# Reshaping a minibinder against a Methanobrevibacter acetyltransferase

Our starting design was a 68-residue minibinder that laid a short strand alongside a strand of its target, a GNAT family acetyltransferase from Methanobrevibacter, and rested a helix against a nearby target helix. Every structure and binding change we will discuss was computed by a model, and none was measured.

The target sequence: METILTNEKDERFIELSNELNNEYYSNIGEDSLKYLDYNTLEDPHVVLLVLNWGNPIACASYRIFDEQSVEIRRVYVKKRYRNKKIAYKLVKALEKLAMENNFKYSIIETGSENMAAINLYKKLGYEKIDNFGFFKDDDACICMRKEFKTLIF

The starting binder: SREEEKEGVRKAKELLKELAKAKTEEEKQAIKKAIKEVLYEYNGIYLKGNPTYEQLKEFIDKLEKEVN

In silico complex, binder last:
């Protein structure tokens, strides 16, 4: 397996992002459609892509949320490759890239019933925060945030 | 986990001993890089810049007290 650094215009990442959207639709139906505009990839993203024998099997990305924060988005692992800590490692690698670029916080949004995602981010040290922005009054979503432990010499 | 954090401290302390014995700047920088990698992997702490041996020792000693 090989992990590469790319961006939001990489067709392999777009393909995986579309697979994530399709899985979301399969799970909650047309309720997922209200999030499509939020899930666009029009702004710059830092993307990590996992290839197995040249085939894209997993991705994760972040975009700039504000001056101090990144937002982690489009974390997806193909079903047959799950439960191998791939998502955990990808998010941890993205966090390192964000810290190298002097960001202090990482933010995520996920479905309130998505226990796999919630448990993943809790294990990574994220804590629940009040919903914000697009999600402010959306009880179907939770927001979580992590403050990075960076020491500068 | 607490056990992973203790293991990170153990590995970092062993690397500190190697840093104290290192003879070249190249060796010292390689060992410092290894310490940074261990502390990130096991303790979730990202060290930036070029700390001295004394700064690393002080930080690792403090971290050891926190995990024990």
């Amino acid at each position: 397996m090989e992990t590469i650094l790319t961006n939001e215009k990489d067709e392999r990442f777009i393909e995986l992002s579309n697979e994530l959207n399709n899985e979301y639709y399969s799970n909650i139906g047309e309720d997922s459609l209200k999030y499509l505009d939020y899930n666009t990839l029009e702004d710059p993203h830092v993307v990590l892509l996992v290839l197995n024998w040249g085939n894209p099997i997993a991705c994760a990305s972040y975009r700039i949320f504000d001056e101090q924060s990144v937002e982690i988005r489009r974390v997806y692992v193909k079903k047959r490759y799950r439960n191998k800590k791939i998502a955990y490692k990808l998010v941890k690698a993205l966090e390192k890239l964000a810290m190298e670029n002097n960001f202090k916080y990482s933010i995520i949004e996920t479905g309130s019933e998505n226990m796999a995602a919630i448990n993943l981010y809790k294990k990574l040290g994220y804590e629940k925060i009040d919903n914000f922005g697009f999600f402010k009054d959306d009880d179907a979503c939770i927001c979580m945030r992590k403050e990075f432990k960076t020491l500068i010499f | 986990s607490r056990e992973e954090e203790k293991e990170g401290v153990r590995k970092a302390k062993e690397l500190l001993k190697e840093l104290a014995k290192a003879k070249t700047e190249e060796e010292k920088q390689a060992i410092k890089k290894a310490i940074k990698e261990v502390l990130y992997e096991y303790n979730g702490i990202y060290l930036k810049g070029n700390p001295t041996y004394e700064q690393l020792k002080e930080f690792i000693d403090k971290l050891e007290k926190e995990v024990n």

Binder Tyr46 and Lys48 paired with the backbone of target Lys149, Leu151 and Phe153. Binder Leu47, Pro51, Gln55 and Phe59 gathered around that leucine and phenylalanine. From the binder's second helix, Tyr40 lay across target Lys92, Lys96 and Met99.

Each step mutated the best design so far, which we will call the parent.

## N50F and P51L

Bearing N50F and P51L, the binder was predicted to bind far less strongly. In the parent's loop, Pro51 had rested on target Phe153 while Asn50 grazed it. The variant could not be placed reliably. Perhaps the loop needed proline's rigidity or lacked room for two bulkier side chains.

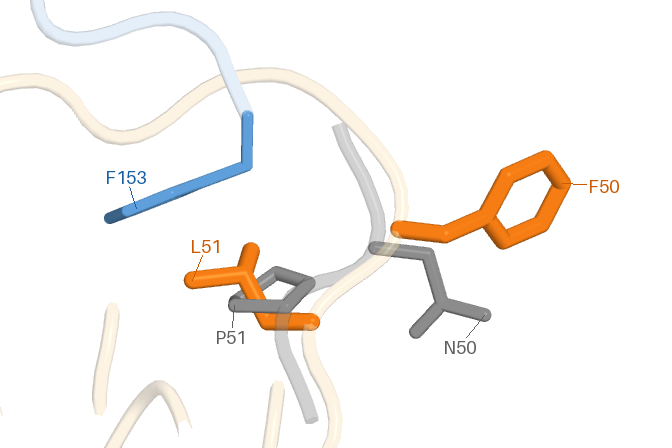
P51L and N50F near target Phe153, with old side chains in gray, new ones in orange and target residues in blue. Throughout, dashed lines are the polar contacts of just the one model drawn; the text counts only contacts that most of the models share.

## E41D, I45M and P51V

A quick look at E41D, I45M and P51V: they seemed to hurt predicted binding. The backbone of binder Glu41 had hydrogen-bonded to target Lys92, and loop residues Ile45 and Pro51 had touched target Lys149 and Phe153, respectively. With no dependable model of the new complex, we could not single out a cause.

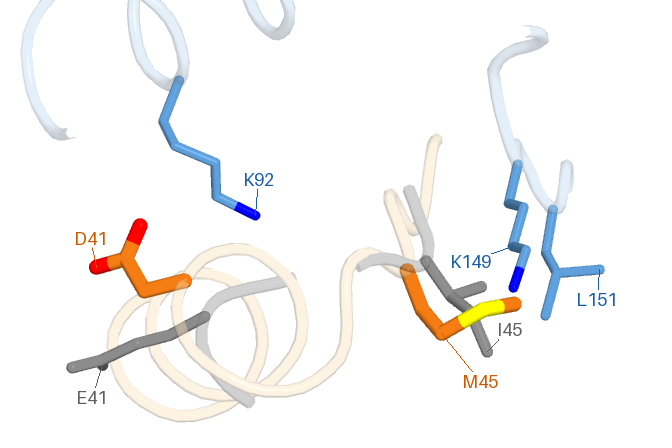
I45M and E41D beside target Lys92, Lys149 and Leu151.

## K48L

Here is what K48L did: it lowered predicted affinity. Besides pairing strands, binder Lys48 had lain against target Thr150 and Ile152 and hydrogen-bonded to target Asn102 and the Met99 backbone. Leucine's side chain cannot donate hydrogen bonds, which may be why the variant found no convincing position.

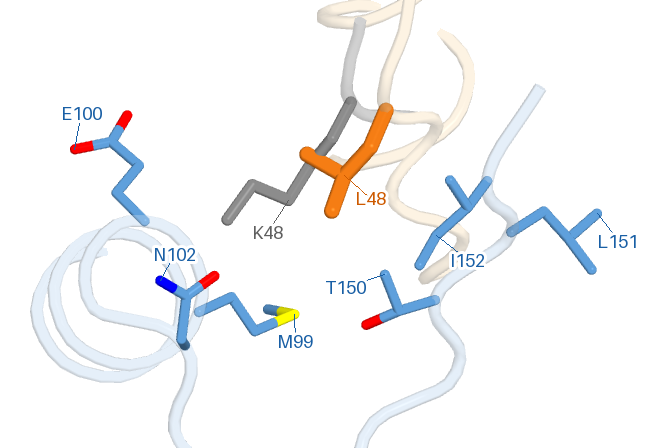
K48L among target Met99, Asn102, Thr150 and Ile152.

## Y40Q, P51A and F59M

The variant with Y40Q, P51A and F59M was built from the parent and was the weaker predicted binder. It gave up the rings that had covered the target helix, target Phe153 and target Leu151, respectively, and its placement was uncertain. Lost nonpolar surface was a plausible cause, though we could not say which loss mattered.

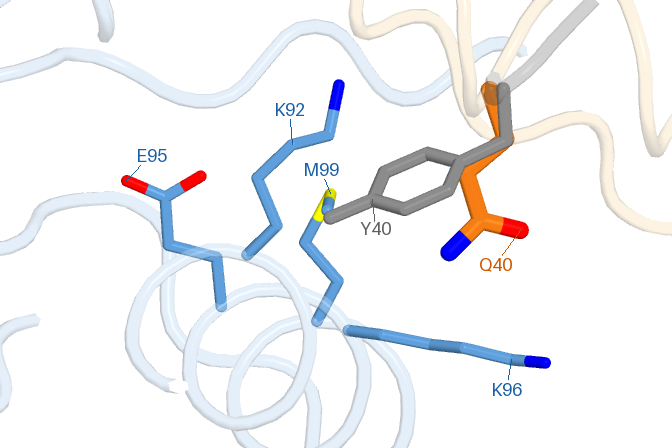
Y40Q facing target Lys92, Glu95, Lys96 and Met99.

## E41D

Under E41D, computed affinity hardly moved, and the parent stayed. The shorter Asp41 only brushed target Lys92, which now hydrogen-bonded to the backbone of binder Tyr40. One bond apparently replaced another, suggesting that E41D alone had not caused the earlier loss alongside I45M and P51V.

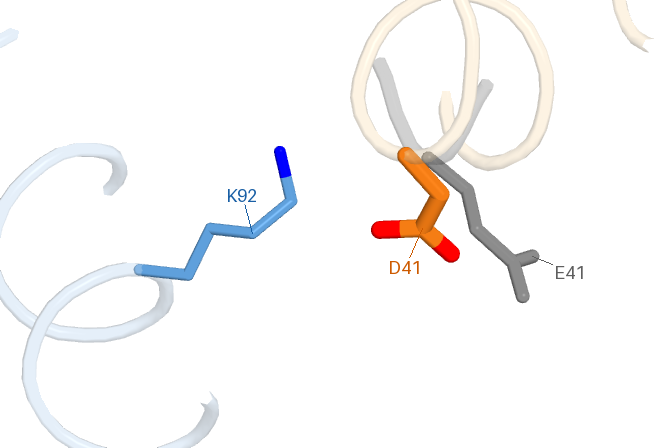
E41D next to target Lys92.

## G44D

With G44D, the binder was predicted to bind more strongly, and it became the parent. Gly44, in the loop before the binder's strand, had scarcely reached target Lys149. Aspartate formed salt bridges with target Lys92 and Lys146, which presumably outweighed repulsion from nearby target Glu95.

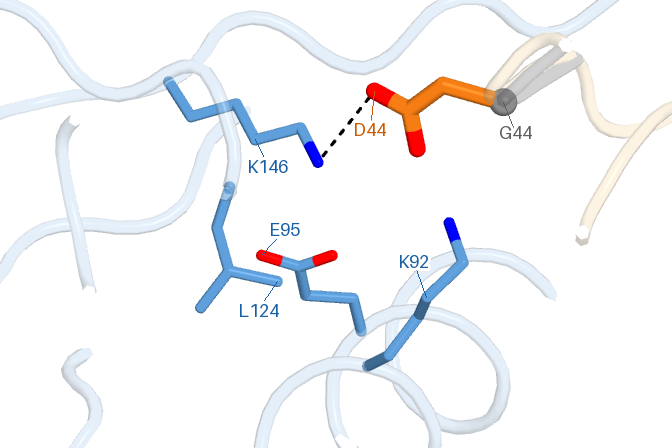
G44D with target Lys92, Glu95, Leu124 and Lys146.

## Y46L

Briefly, Y46L: it seemed to hurt modelled binding badly. From the binder's strand, Tyr46 had spanned target Lys96, Met99, Glu100 and Thr150. The leucine variant had no settled placement. In this parent, a shorter side chain may have been unable to bridge the target's helix and strand.

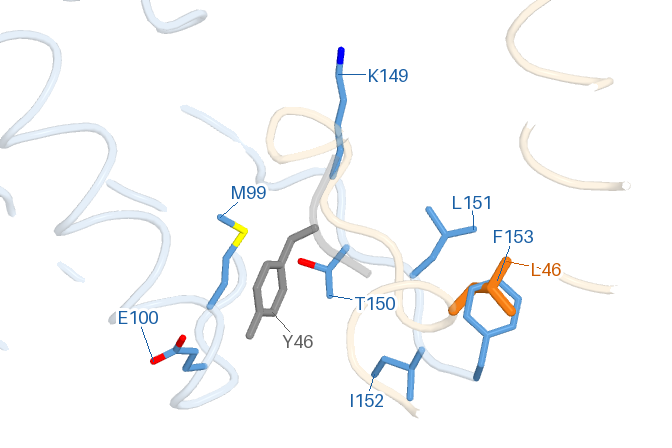
Y46L laid onto the parent's pose, near target Met99, Glu100 and Thr150.

## E41M, L47T and G49S

Here is what E41M, L47T and G49S did: they sharply lowered predicted affinity. Binder Glu41 and Gly49 had made only glancing contact, whereas Leu47, on the strand, had nestled against target Leu151 and Phe153. The smaller, more polar threonine was a natural suspect, but the mutations came together and yielded no trustworthy complex.

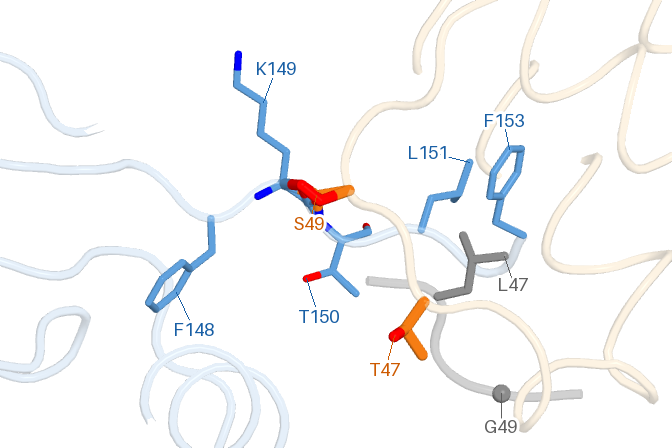
L47T and G49S along target Lys149, Leu151 and Phe153.

## I31V and E41D

Built from the parent, the variant with I31V and E41D was the stronger predicted binder, and both mutations were carried forward. Both lay in the binder's second helix. Before and after, position 31 had no lasting target contact and position 41 merely skimmed target Lys92. The contacts did not explain this gain.

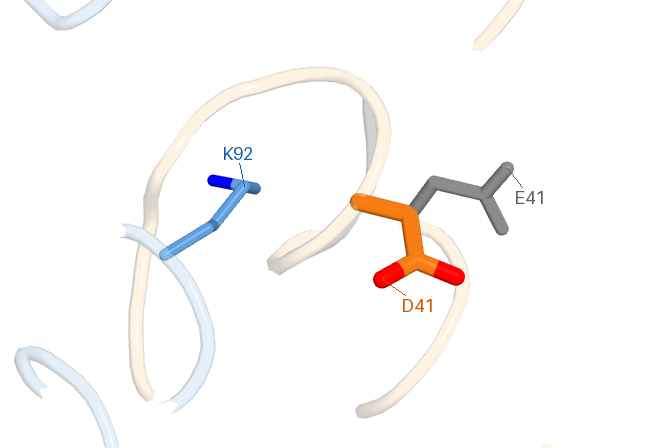
E41D beside target Lys92.

## Y40I

Under Y40I, predicted affinity fell steeply. Binder Tyr40 had covered target Lys92, Lys96 and Met99 and hydrogen-bonded to the backbones of both lysines. Isoleucine lacks that reach and the hydroxyl, which this parent seemed to need, and the variant could not be positioned with confidence.

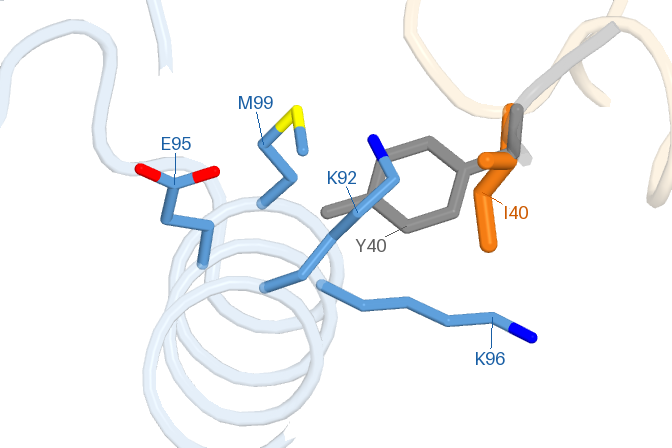
Y40I superposed on the parent's pose, with target Lys92, Lys96 and Met99.

## Y40I and Y46L

Carrying both Y40I and Y46L, the binder was expected to bind far less strongly. Both tyrosines had leaned on target Lys96 and Met99, and without them no clear arrangement emerged. Neither mutation compensated for the other here.

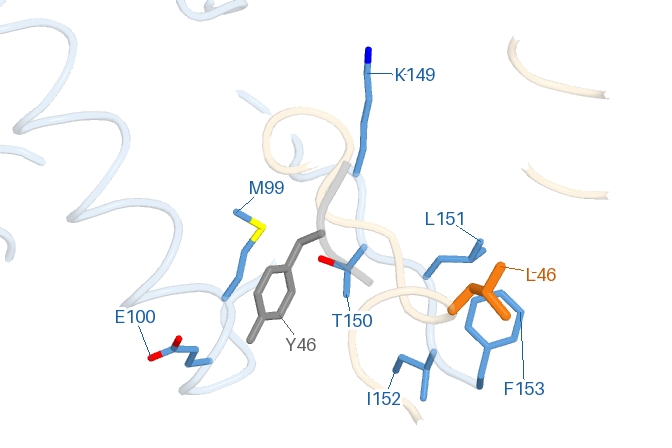
Y46L laid onto the parent's pose, beside target Met99, Glu100 and Thr150.

## Y40R and F59Y

A quick pass over Y40R and F59Y: predicted binding seemed to suffer greatly. Arginine put a positive charge where binder Tyr40 had met target Lys92 and Lys96, while tyrosine added a hydroxyl where binder Phe59 had met target Leu151. Either could have been unwelcome, and there was no reliable structure to consult.

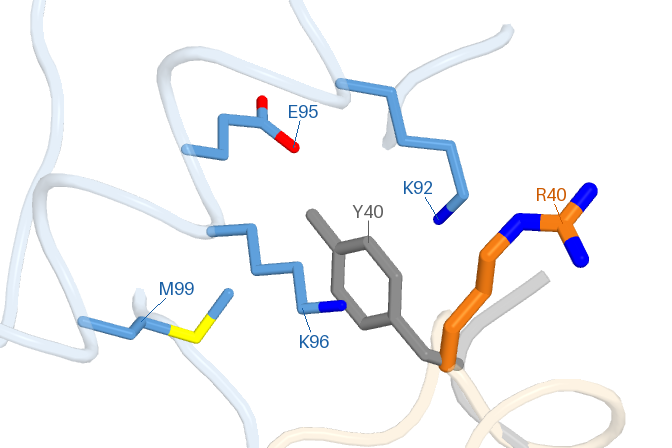
Y40R overlaid on the parent's pose, near target Lys92, Glu95 and Lys96.

## Y40I, D44G and Y46L

Here is what Y40I, D44G and Y46L did together: they raised predicted affinity, giving us a new parent. Binder Ile40 touched only target Lys96. Leu46 kept the strand pairing and sat against target Met99 and Thr150. Restoring Gly44 removed the aspartate's salt bridges, and binder Lys48 lost its bond to the target Met99 backbone. Elsewhere, though, binder Ser1 and Glu4 gained hydrogen bonds to target Tyr88, and Glu4 formed a salt bridge with target Lys92.

Remember that Y40I with Y46L had fared very poorly on this same parent. The only difference now was D44G, so the aspartate that helped alongside the tyrosines hurt alongside their replacements. Perhaps glycine let the slimmer interface settle differently, bringing in the binder's amino terminus.

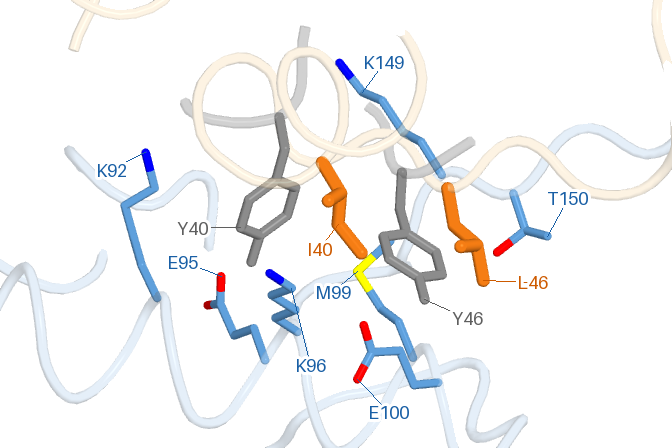
Y46L and Y40I against target Lys92, Lys96, Met99 and Thr150.

## G44W and I45Y

The G44W and I45Y variant, built from that parent, was much the weaker predicted binder. Tryptophan reached target Lys146, where glycine had only grazed target Met99 and Lys149. Tyrosine kept isoleucine's contact with Lys149 and added target Leu151. Meanwhile, binder Ser1 traded its bond to target Tyr88 for one to the target Lys123 backbone. Despite its added contacts, the bulky loop may have nudged the binder into a poorer fit.

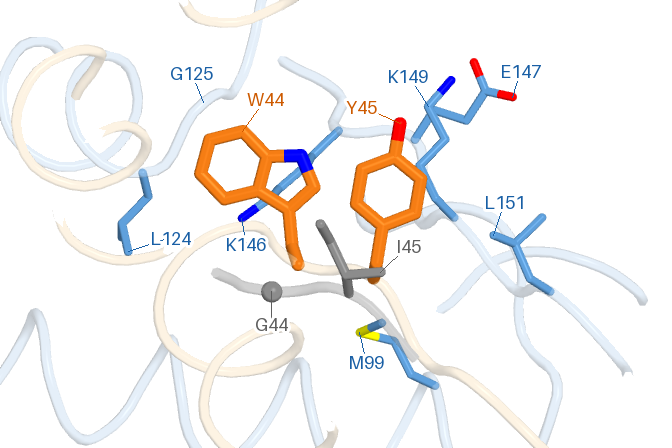
G44W and I45Y near target Met99, Lys146, Lys149 and Leu151.

## F59L

Under F59L, computed affinity moved upward, and the mutation was kept. From the binder's third helix, leucine touched target Leu151 just as phenylalanine had, and binder Ile45 now reached Leu151 too. The smaller side chain probably let this hydrophobic cluster close more snugly.

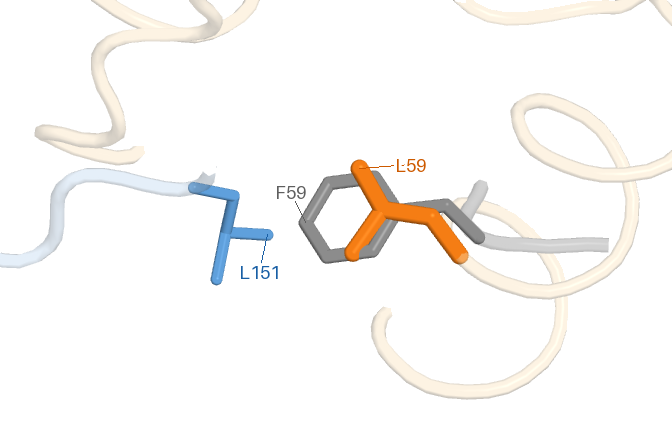
F59L against target Leu151.

## L46A

Bearing L46A, the binder was predicted to bind less strongly. Alanine preserved the strand pairing and the contact with target Thr150 but fell short of target Met99. Binder Ile40 picked up that methionine, apparently without making up the loss.

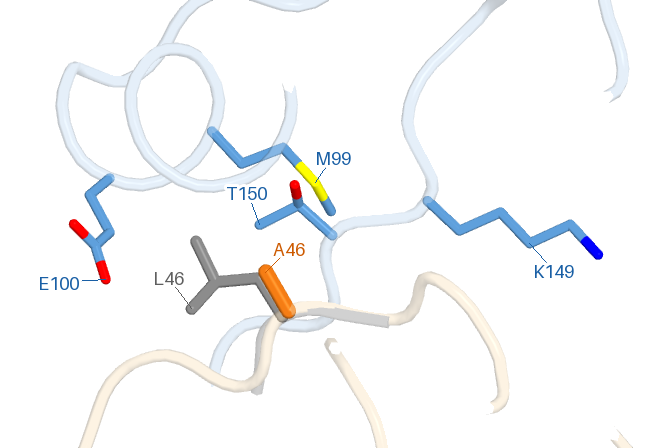
L46A with target Met99, Glu100, Lys149 and Thr150.

## L46R and P51V

In brief, L46R with P51V seemed neutral for predicted binding, so the parent stood. Binder Arg46 kept leucine's contacts, reached target Glu100 and hydrogen-bonded to target Asn102 and the Met99 backbone. Val51 replaced proline against target Phe153, and binder Ile40 gained contact with Met99. The cost of stripping water from arginine, or of loosening the loop, may have offset the new bonds.

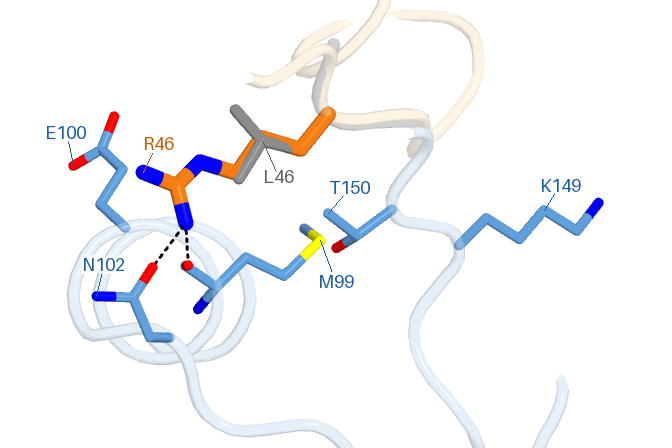
L46R among target Met99, Glu100, Asn102 and Thr150.

## I40F, D41E and Q55T

Here is what I40F, D41E and Q55T did: they greatly reduced predicted affinity. In the parent, Ile40 lay against target Lys96, Asp41 by now formed a salt bridge with that lysine, and Gln55 rested on target Phe153. The variant had no well-defined bound position. Longer side chains might have crowded the target helix, or threonine might have served Phe153 poorly.

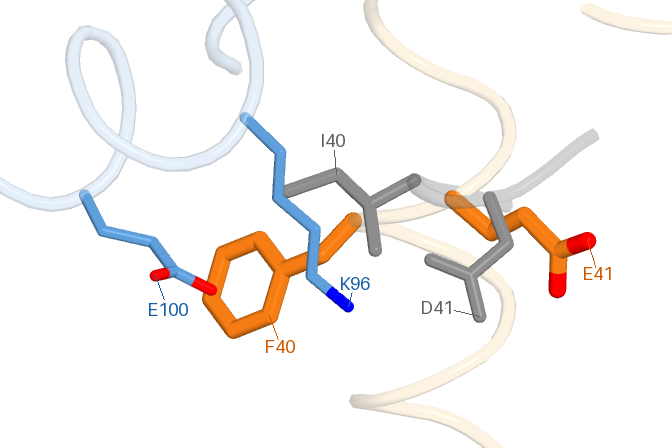
I40F and D41E laid onto the parent's pose, by target Lys96 and Glu100.

## D41N and L59A

Made from the parent, the D41N and L59A variant was the weaker binder in the prediction. Asparagine kept the backbone bond to target Lys92 but reduced the salt bridge with target Lys96 to a hydrogen bond. Alanine hardly reached target Leu151, and binder Glu4 no longer lay against target Tyr88. Lost charge and lost packing could both have contributed.

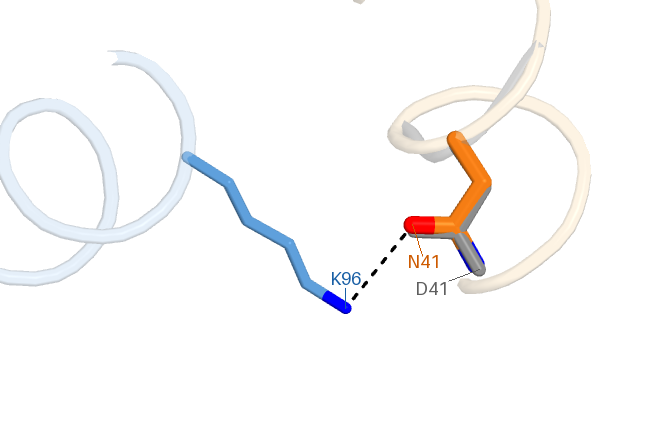
D41N beside target Lys96.

## The design with I31V, Y40I, E41D, Y46L and F59L

The best design overall was the parent established by F59L. It carried these five mutations, with position 44 back at glycine. Its interface was modelled with confidence, and its predicted binding was far better than the start's.

The final binder: SREEEKEGVRKAKELLKELAKAKTEEEKQAVKKAIKEVLIDYNGILLKGNPTYEQLKELIDKLEKEVN

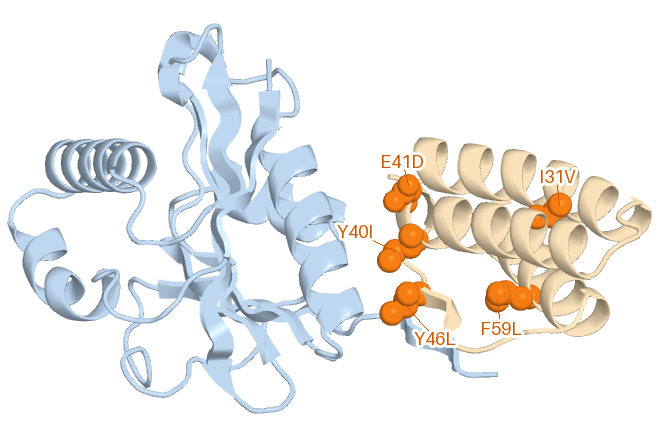
The whole final complex, with the target in pale blue, the binder in pale orange and side chains that differ from the start as orange spheres.

So what did this target want? The predictions favored a binder strand paired with target Lys149, Leu151 and Phe153. On that strand, binder position 48 preferred lysine, which could bond to target Asn102, over leucine. Position 46 needed enough length to reach target Met99: leucine served in the final setting, arginine was tolerated alongside P51V, and alanine did worse.

Around target Leu151 and Phe153, they favored moderately sized hydrophobic side chains, supplied by binder Ile45, Leu47, Pro51 and Leu59. Along the target helix, the favored design offered acids, with binder Glu4 meeting target Tyr88 and Lys92, and binder Glu37 and Asp41 meeting target Lys96 beside binder Ile40.

The predictions discouraged bulky pairs in the binder's loops and combinations that thinned the hydrophobic cluster or made it more polar. Above all, they favored choosing binder positions 40, 44 and 46 together: two tyrosines did well with Asp44, while Ile40 and Leu46 did better still, provided position 44 returned to glycine.